The target is a HEPN domain-containing protein.

Target sequence: MRRDPKAEGLRWLEQAEADRKGGQLLLEGGSYHLACFIAQQVAEKALKAFLYAQGEEIVTGHSVEALCRWAAEYDLEFEALRPEVAPLDGHYLPARYPNSVPDSIPARIYNRAIAVEALRMADRVLELVRRKLREDI

Starting binder sequence: RELTPEEQDELEFLKNDPDPESVFKFFSDFKEFAEDFIENTSSPEDKETIYNLLKEMEEMKEMFKELLQQ

The two are predicted to dock like this:
């Protein structure tokens, strides 16, 4: 039996909100690299929440940019958002940093300002999706 | 076993990764932070938040480990 699209979307949004709380604690704890990854996860889950709420049955992919393009097929506000949050794609897992990178390079690339900006981008995605899903339940 | 669509997507991502072992260092770093945070924070709500996030990351780690053995 297939799930109700709006209920499925709200379930994904709830998880994105929970992850956002964790992202704040990572930021406050100085784990900027990890906070950036969580920011990407928050945005990804929020966009999937919107797409599932539109009735999509299988929503996959990790690119915030691509998910915004997909969401824009339903609502053009996501096209306006897309370029402003697409940089989150650089934070999906550290696969683009080999394990042999010297310890100082990750610390020089990831700092508080970068993590704050990543979480701000995630918050913009959350705010738009919350508004589109509209809370009565 | 048959993979879900999301697992198929993750497998393709991992196969295209030039250093897929770096994923496990990321999860290890996450676990170290989470365990230290939980031991040293006084806020039960914050402990629960980080614990639940760690649980999610551990589940993701186990999925990646299984997928890389495919």
């Amino acid at each position: 039996m297939r799930r109700d699209p709006k209920a499925e979307g709200l379930r994904w949004l709830e998880q994105a909100e929970a992850d956002r709380k964790g992202g704040q604690l990572l930021l406050e704890g100085g784990s900027y690299h990890l906070a950036c990854f969580i920011a990407q996860q928050v945005a990804e889950k929020a966009l999937k929440a919107f797409l599932y709420a539109q009735g999509e049955e299988i929503v996959t992919g990790h690119s915030v940019e691509a998910l915004c393009r997909w969401a824009a097929e339903y609502d053009l506000e996501f096209e306006a958002l897309r370029p402003e949050v697409a940089p989150l794609d650089g934070h999906y897992l550290p696969a683009r940093y080999p394990n042999s990178v010297p310890d100082s390079i990750p610390a020089r690339i990831y700092n508080r300002a970068i993590a704050v900006e990543a979480l701000r981008m995630a918050d913009r995605v959350l705010e738009l999706v919350r508004r589109k899903l509209r809370e009565d339940i | 076993r048959e993979l879900t669509p999301e697992e198929q997507d993750e497998l393709e991502f991992l196969k295209n990764d030039p250093d897929p072992e770096s994923v496990f260092k990321f999860f290890s770093d996450f676990k170290e932070f989470a365990e230290d945070f939980i031991e040293n924070t006084s806020s039960p709500e914050d402990k629960e938040t980080i614990y639940n996030l760690l649980k999610e990351m551990e589940e993701m780690k186990e999925m990646f480990k299984e997928l890389l053995q495919q």

All structures and outcomes here come from a structural model, so they are plausible predictions that have not been checked by experiment.

## Round 1: E10I, F26L

What happens when the starting binder takes E10I in its first helix and F26L in its second?

Result: The design ranks better and becomes the running best. Ile10 still rests on target His62 but gives up the hydrogen bonds that Glu10 makes to His62 and Tyr92. The smaller Leu26 keeps target Leu34, Phe37 and Leu93, adds Pro94 and lets go of His33, which now hydrogen-bonds to binder Asp29. Leucine may leave room for that bond, though the two mutations are not tested separately.

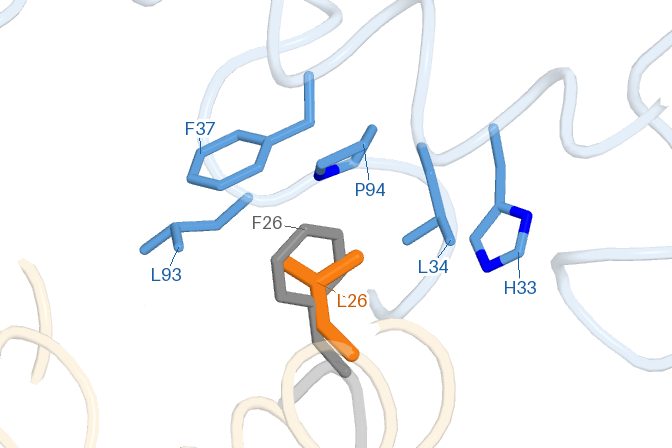
F26L beside target His33, Leu34, Phe37, Leu93 and Pro94, with the old side chain gray, the new one orange and target residues blue. Only one of the repeated predictions is pictured each time, with dashes for its possible hydrogen bonds; the text goes by what most predictions agree on, which may be fewer bonds.

## Round 2: V23I, F30Q, D46Y, E56M

How does the binder respond to V23I and F30Q in helix 2, plus D46Y and E56M in helix 3?

Result: It ranks far worse, and the model cannot place it reliably. In the running best, binder Phe30 sits on target Leu26, Leu34 and Ile38, a greasy patch that probably suits polar glutamine poorly. Methionine also cannot reproduce the salt bridge from binder Glu56 to target Lys45.

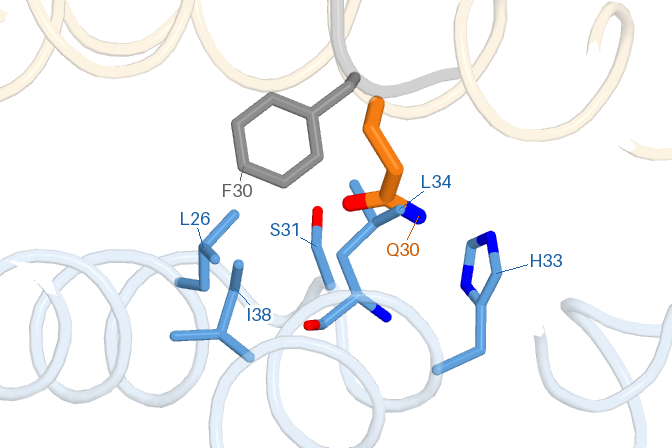
F30Q, laid onto the earlier design's pose, near target Leu26, Leu34 and Ile38.

## Round 3: F13Y, P18A, D46K, M60R

What do F13Y in helix 1, P18A in the following loop, and D46K and M60R in helix 3 do together?

Result: They are predicted to improve binding, and all four join the running best. Tyr13 keeps the ring's contacts with target Tyr92 and Leu93, adds His62, and hydrogen-bonds to the Leu93 backbone. Arg60 trades methionine's contact with target Phe37 for a hydrogen bond to Gln41, while Lys46 touches target Leu25 just as aspartate does.

In the loop, Pro18's contact with target Tyr97 gives way to a hydrogen bond from the Ala18 backbone to target Arg96. Binder Asp17 and Asp19 now pair backbone to backbone with target Arg96 and Pro94, respectively, although Asp17 loses its salt bridge to Arg96. Proline is rigid and lacks a backbone NH, so replacing it may allow this pairing.

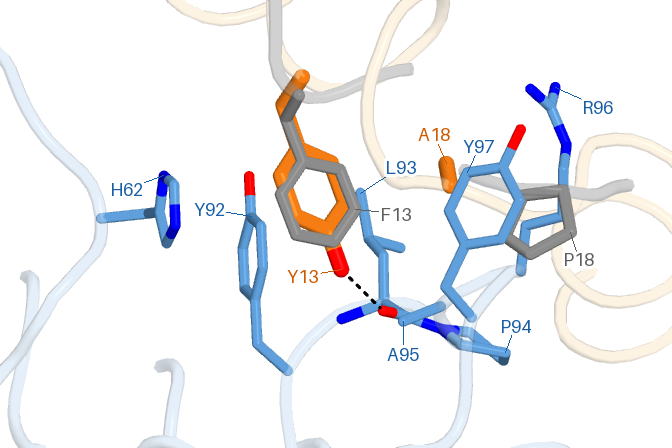
F13Y and P18A beside target His62 and the stretch from Tyr92 to Tyr97.

## Round 4: D29Y, F33L

What comes of D29Y and F33L, one turn apart on helix 2?

Result: The variant is expected to be a far weaker binder, and its position on the target is uncertain. Tyrosine replaces the small Asp29 that hydrogen-bonds to target His33, and leucine replaces a ring lying across target Leu26, Gly29 and Ser31. Crowding at the first site or poorer coverage at the second could be responsible.

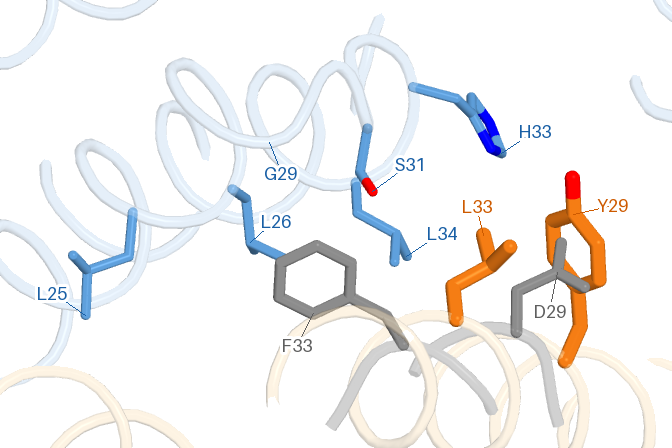
D29Y and F33L near target Leu26, Gly29, Ser31 and His33.

## Round 5: Y13W, S22A, L26F, R60E

How do Y13W, S22A, L26F and R60E, spread over all three helices, compare with the running best?

Result: The predicted effect is negative. Trp13 keeps tyrosine's neighbors but loses the bond to the target's Leu93 backbone, and Glu60 only grazes target Gln41. Phe26 reaches target His33 again as binder Asp29 loses hold of it, while Ala22 stays on target Pro94. The missing hydrogen bonds are a plausible cause.

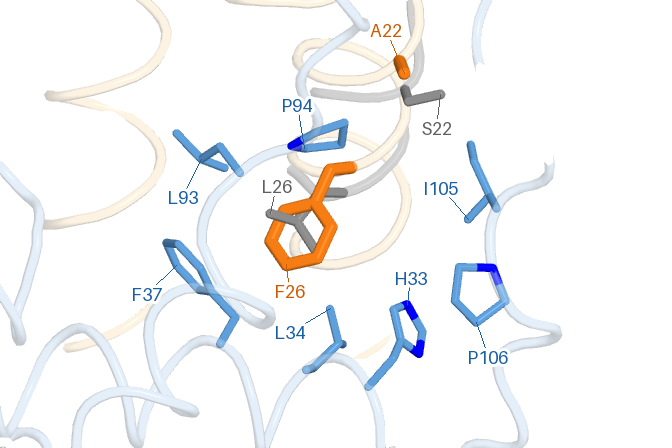
L26F and S22A with target His33, Leu34, Phe37, Leu93 and Pro94.

## Round 6: D19Q, R60L

What is the effect of D19Q in the loop and R60L in helix 3?

Result: The design ranks about the same, so the running best stands. Gln19 loses contact with target Arg96 but preserves the backbone bond to Pro94, which does not use the side chain. Leu60 has no lasting partner, suggesting that arginine's bond to target Gln41 is dispensable, or is offset by a new contact between binder Met57 and target Ile38.

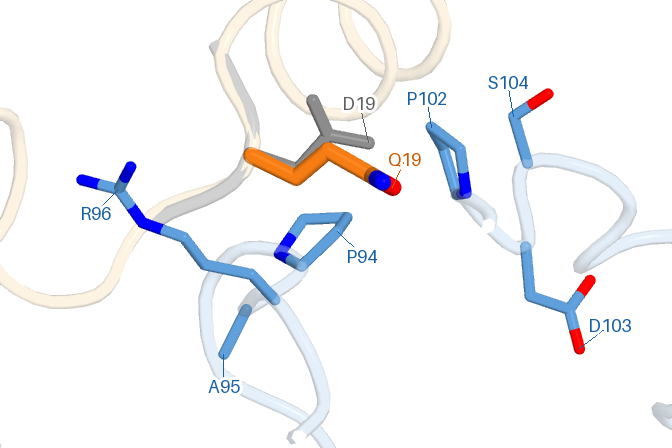
D19Q beside target Pro94, Ala95 and Arg96.

## Round 7: A18E, K46F

What if the loop takes A18E and helix 3 takes K46F?

Result: The pair is predicted to impair binding severely, and no dependable complex emerges. In the running best, binder Ala18 bonds to target Arg96 through its backbone, and Lys46 leans on target Leu25. Glutamate near arginine and phenylalanine near leucine both look reasonable, so these contacts do not explain the outcome.

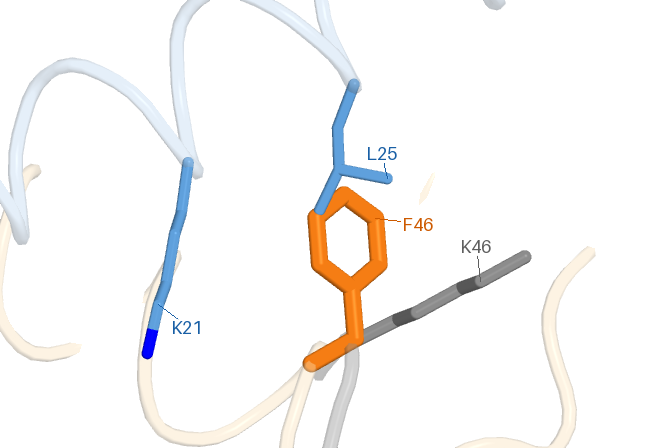
K46F, superimposed on the earlier design's pose, near target Lys21 and Leu25.

## Round 8: E6T, Y13M

How does the design fare with E6T and Y13M, both in helix 1?

Result: It ranks far worse. Met13 still touches target His62 and Tyr92 but loses both the packing and the hydrogen bond at Leu93. Binder Val23 and Phe64 also come off that leucine. Thr6 gives up only faint contacts with target Trp12, Lys48 and Thr60, so loosening around Leu93 seems the likelier cause.

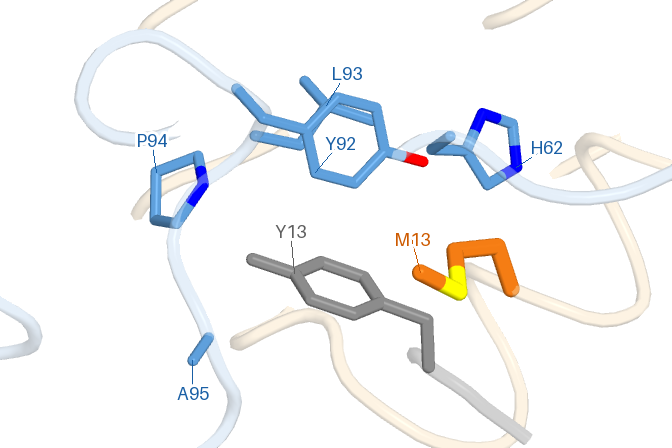
Y13M with target His62, Tyr92 and Leu93.

## Round 9: D9E, L26F, S28A, N52D

Where does the combination of D9E, L26F, S28A and N52D land?

Result: The predicted effect is strongly negative. The longer Glu9 hydrogen-bonds to target His62 in place of the Gly61 backbone. Phe26 again meets target His33, and binder Asp29 no longer packs against it. Binder positions 28 and 52 have no stable target contact before or after, so any effect from them is probably indirect.

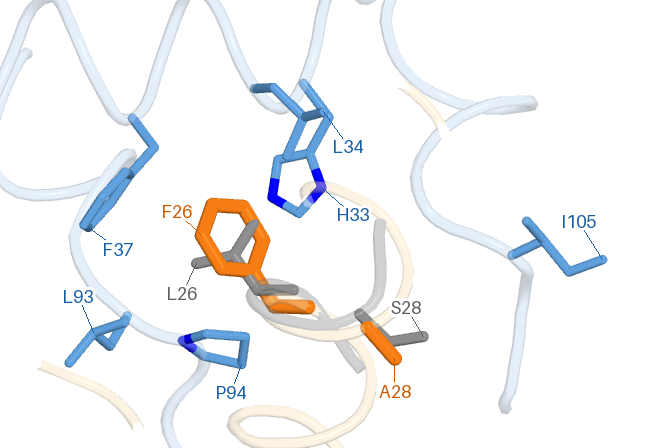
L26F and S28A, shown with target His33, Leu34 and Phe37.

## Round 10: E6V, I50V

What do two valines do, E6V in helix 1 and I50V in helix 3?

Result: This design is expected to be a much weaker binder. Val6 loses glutamate's glancing contacts, while Val50 still reaches target Leu25. Elsewhere, binder Phe33 slips off target Gly29, and binder Arg60 sits near the like-charged target Lys45. These modest shifts do not clearly account for so large a drop.

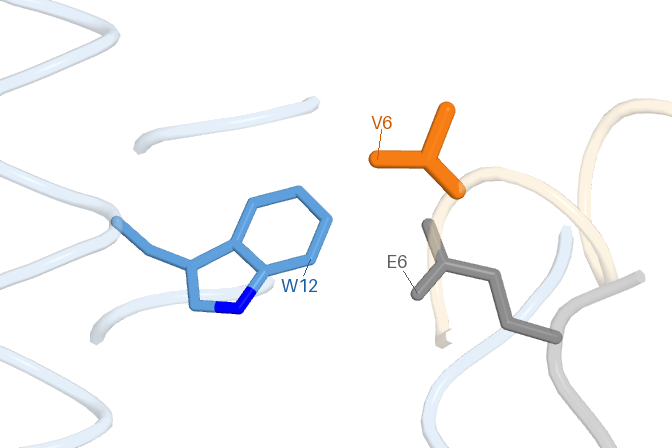
E6V near target Trp12, with the old binder laid onto the new pose.

## Round 11: A18W, R60S

What follows from enlarging a loop residue with A18W and shortening a helix 3 residue with R60S?

Result: The variant ranks far worse. Trp18 merely brushes target Pro94 and lacks alanine's backbone bond to Arg96. Ser60 loses target Gln41, and binder Tyr13 leaves target His62. Since round 6 tolerates losing the Gln41 bond, the bulky tryptophan is the stronger suspect.

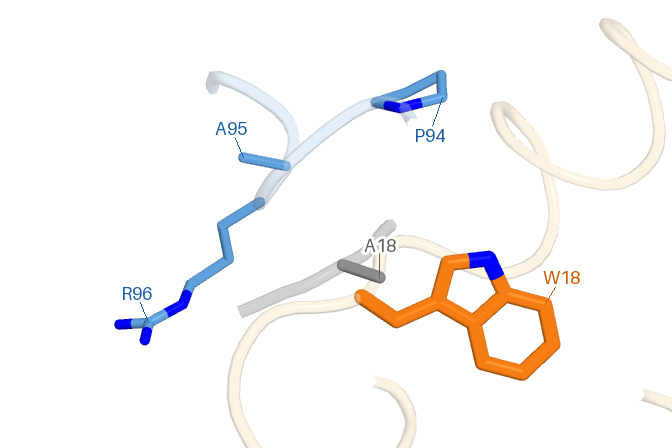
A18W beside target Pro94, Ala95 and Arg96.

## Round 12: Y13F, D17E, L26F, E56Q

How do Y13F, D17E, L26F and E56Q play out as a set?

Result: They are predicted to impair binding. Phe13 packs like tyrosine but has no hydroxyl to offer the target's Leu93 backbone. With Phe26 present, binder Asp29 loses target His33 and Leu34. These losses probably matter more than the other changes, as Glu17 retains the backbone bond to target Arg96 and Gln56 replaces a salt bridge with hydrogen bonds to target Asp19 and Lys45.

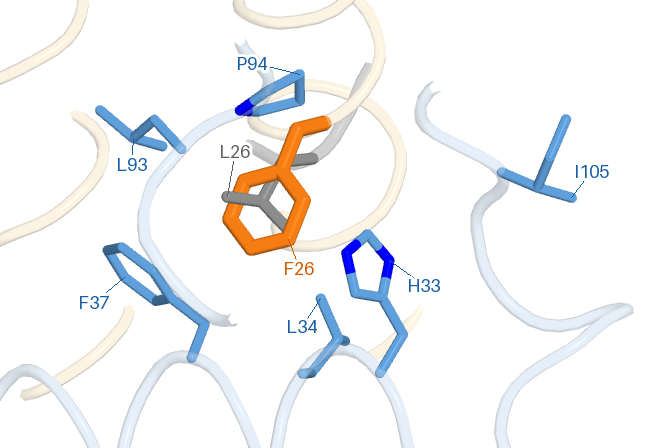
L26F among target His33, Leu34, Phe37, Leu93 and Pro94.

## Round 13: Y13L, A18I, F33L, E56Y

What does the model make of Y13L, A18I, F33L and E56Y?

Result: The design ranks far worse, with no trustworthy placement to inspect. It lacks the Tyr13 hydroxyl that bonds to target Leu93, the Phe33 ring that covers target Gly29, and the Glu56 charge that pairs with target Lys45. It also adds a branched side chain to the loop. Any of these could contribute.

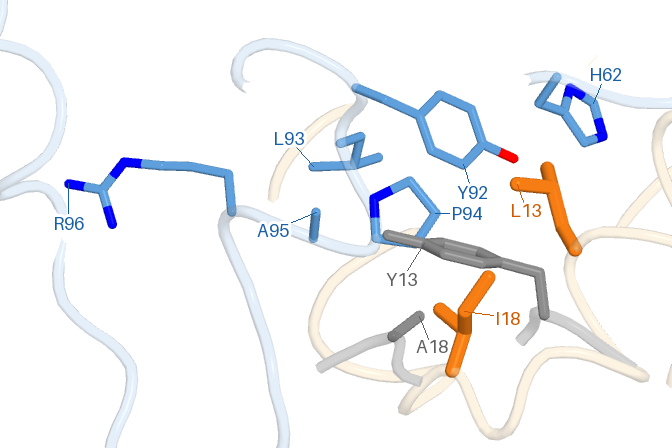
Y13L and A18I near target His62, Tyr92, Leu93 and Arg96.

## Round 14: L26F, K46D, E56R, F64Y

What happens when two charge reversals, K46D and E56R, accompany L26F and F64Y?

Result: A weaker binder is expected. Arg56 forms a salt bridge with target Asp19 but lies near the positive Lys45, exchanging one like-charge neighbor for another. Asp46 and Tyr64 stay on target Leu25 and Leu93, respectively. Once more Phe26 touches target His33 while binder Asp29 loses it, which suggests that the two compete for space.

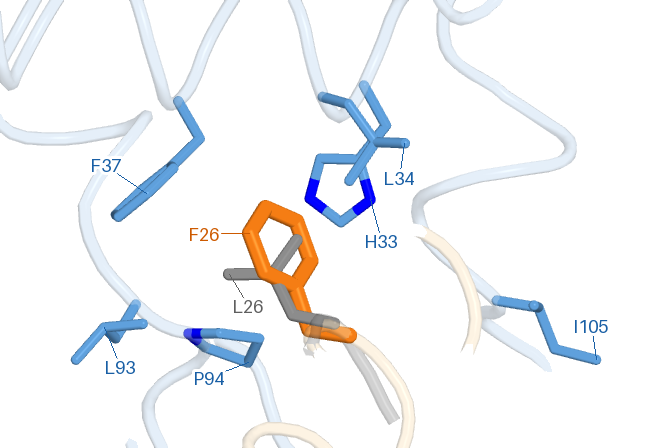
L26F next to target His33, Leu34, Phe37 and Pro94.

## Round 15: V23L, L26K, I50K, E56N

How does the binder take V23L and L26K in helix 2, with I50K and E56N in helix 3?

Result: The predicted effect is sharply negative, and the binding arrangement is unresolved. In the running best, binder Leu26 rests on target Leu34 and Phe37, and binder Ile50 on target Leu25. Burying a charge is costly, so lysines facing these hydrophobic surfaces are a likely problem.

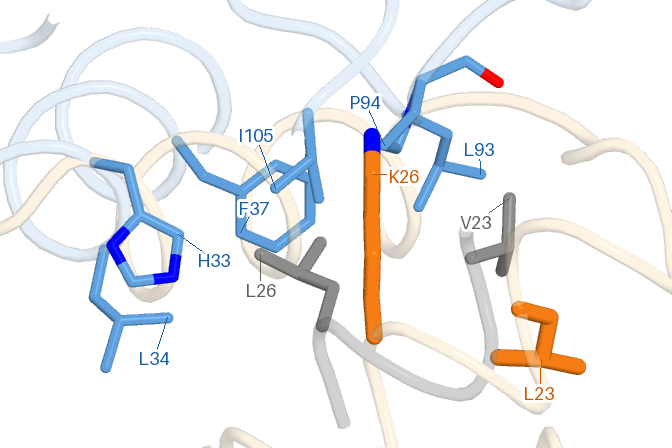
L26K and V23L, laid onto the earlier design's pose, near target Leu34, Phe37 and Leu93.

## Round 16: S22N, D29S, L53M, F64S

What about S22N and D29S in helix 2, alongside L53M and F64S in helix 3?

Result: The set is predicted to impair binding greatly. Ser29 loses the hydrogen bond to target His33, and Ser64 no longer reaches target Leu93. Asn22 stays on target Pro94 and Met53 on Gly22 and Ile38, but binder Phe30 parts from target Phe37 and Ile38. Thinner packing at several sites may add up.

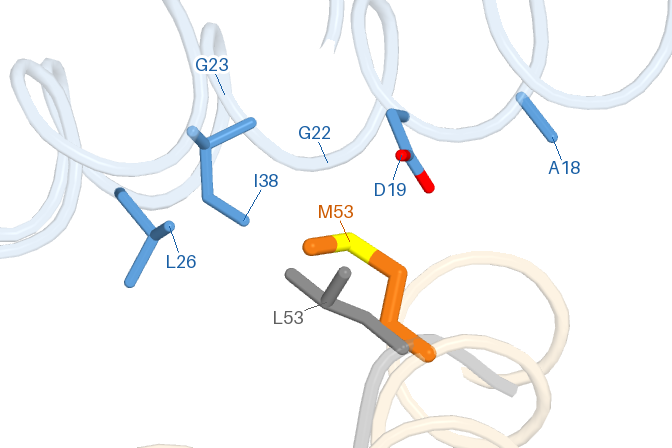
L53M with target Gly22, Leu26 and Ile38.

## Round 17: D17M, E56H

What changes with D17M at the end of helix 1 and E56H in helix 3?

Result: The design ranks far worse. Met17 only skims target Pro94, the backbone bonds from binder residues 17 to 19 disappear, and Tyr13 loses its bond to target Leu93. His56 keeps neither glutamate's hydrogen bond to target Gln15 nor its salt bridge to Lys45. Either set of losses could explain the drop.

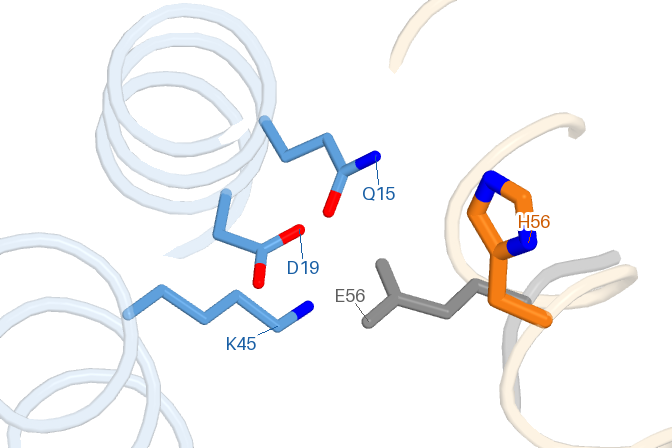
E56H near target Gln15, Asp19 and Lys45.

## The overall best

The round 3 design is the overall best and ranks far better than the start. It carries E10I, F13Y, P18A, F26L, D46K and M60R, and its interface is predicted with confidence.

Final binder sequence: RELTPEEQDILEYLKNDADPESVFKLFSDFKEFAEDFIENTSSPEKKETIYNLLKEMEERKEMFKELLQQ

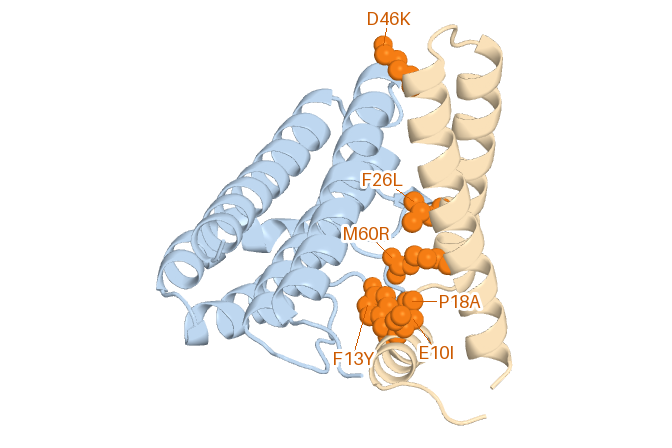
The final complex, with the target pale blue, the binder pale orange and side chains that differ from the start as orange spheres.

## What this target wants

Every round combines mutations, so preferences at single positions are inferences. The predictions favor a hydrophobic center: binder Leu26, Phe30, Phe33, Ile50 and Leu53 cover the target's helical face around Leu25, Leu34, Phe37 and Ile38, while binder Val23 and Phe64 meet target Leu93. Leucine looks preferable to phenylalanine at binder position 26, apparently because it lets Asp29 engage target His33.

Around that center, they favor well-placed polar groups. These are tyrosine at binder position 13 for the target's Leu93 backbone, a small alanine at 18 beside Asp17 for backbone bonding to target Arg96, and glutamate at 56 for target Gln15 and Lys45. Binder positions 19 and 60 seem more forgiving.

The predictions argue against putting charged or polar side chains on the hydrophobic face, shrinking the binder's aromatic residues at 13, 30, 33 or 64, adding bulk at 18, and replacing the acids at 29 and 56.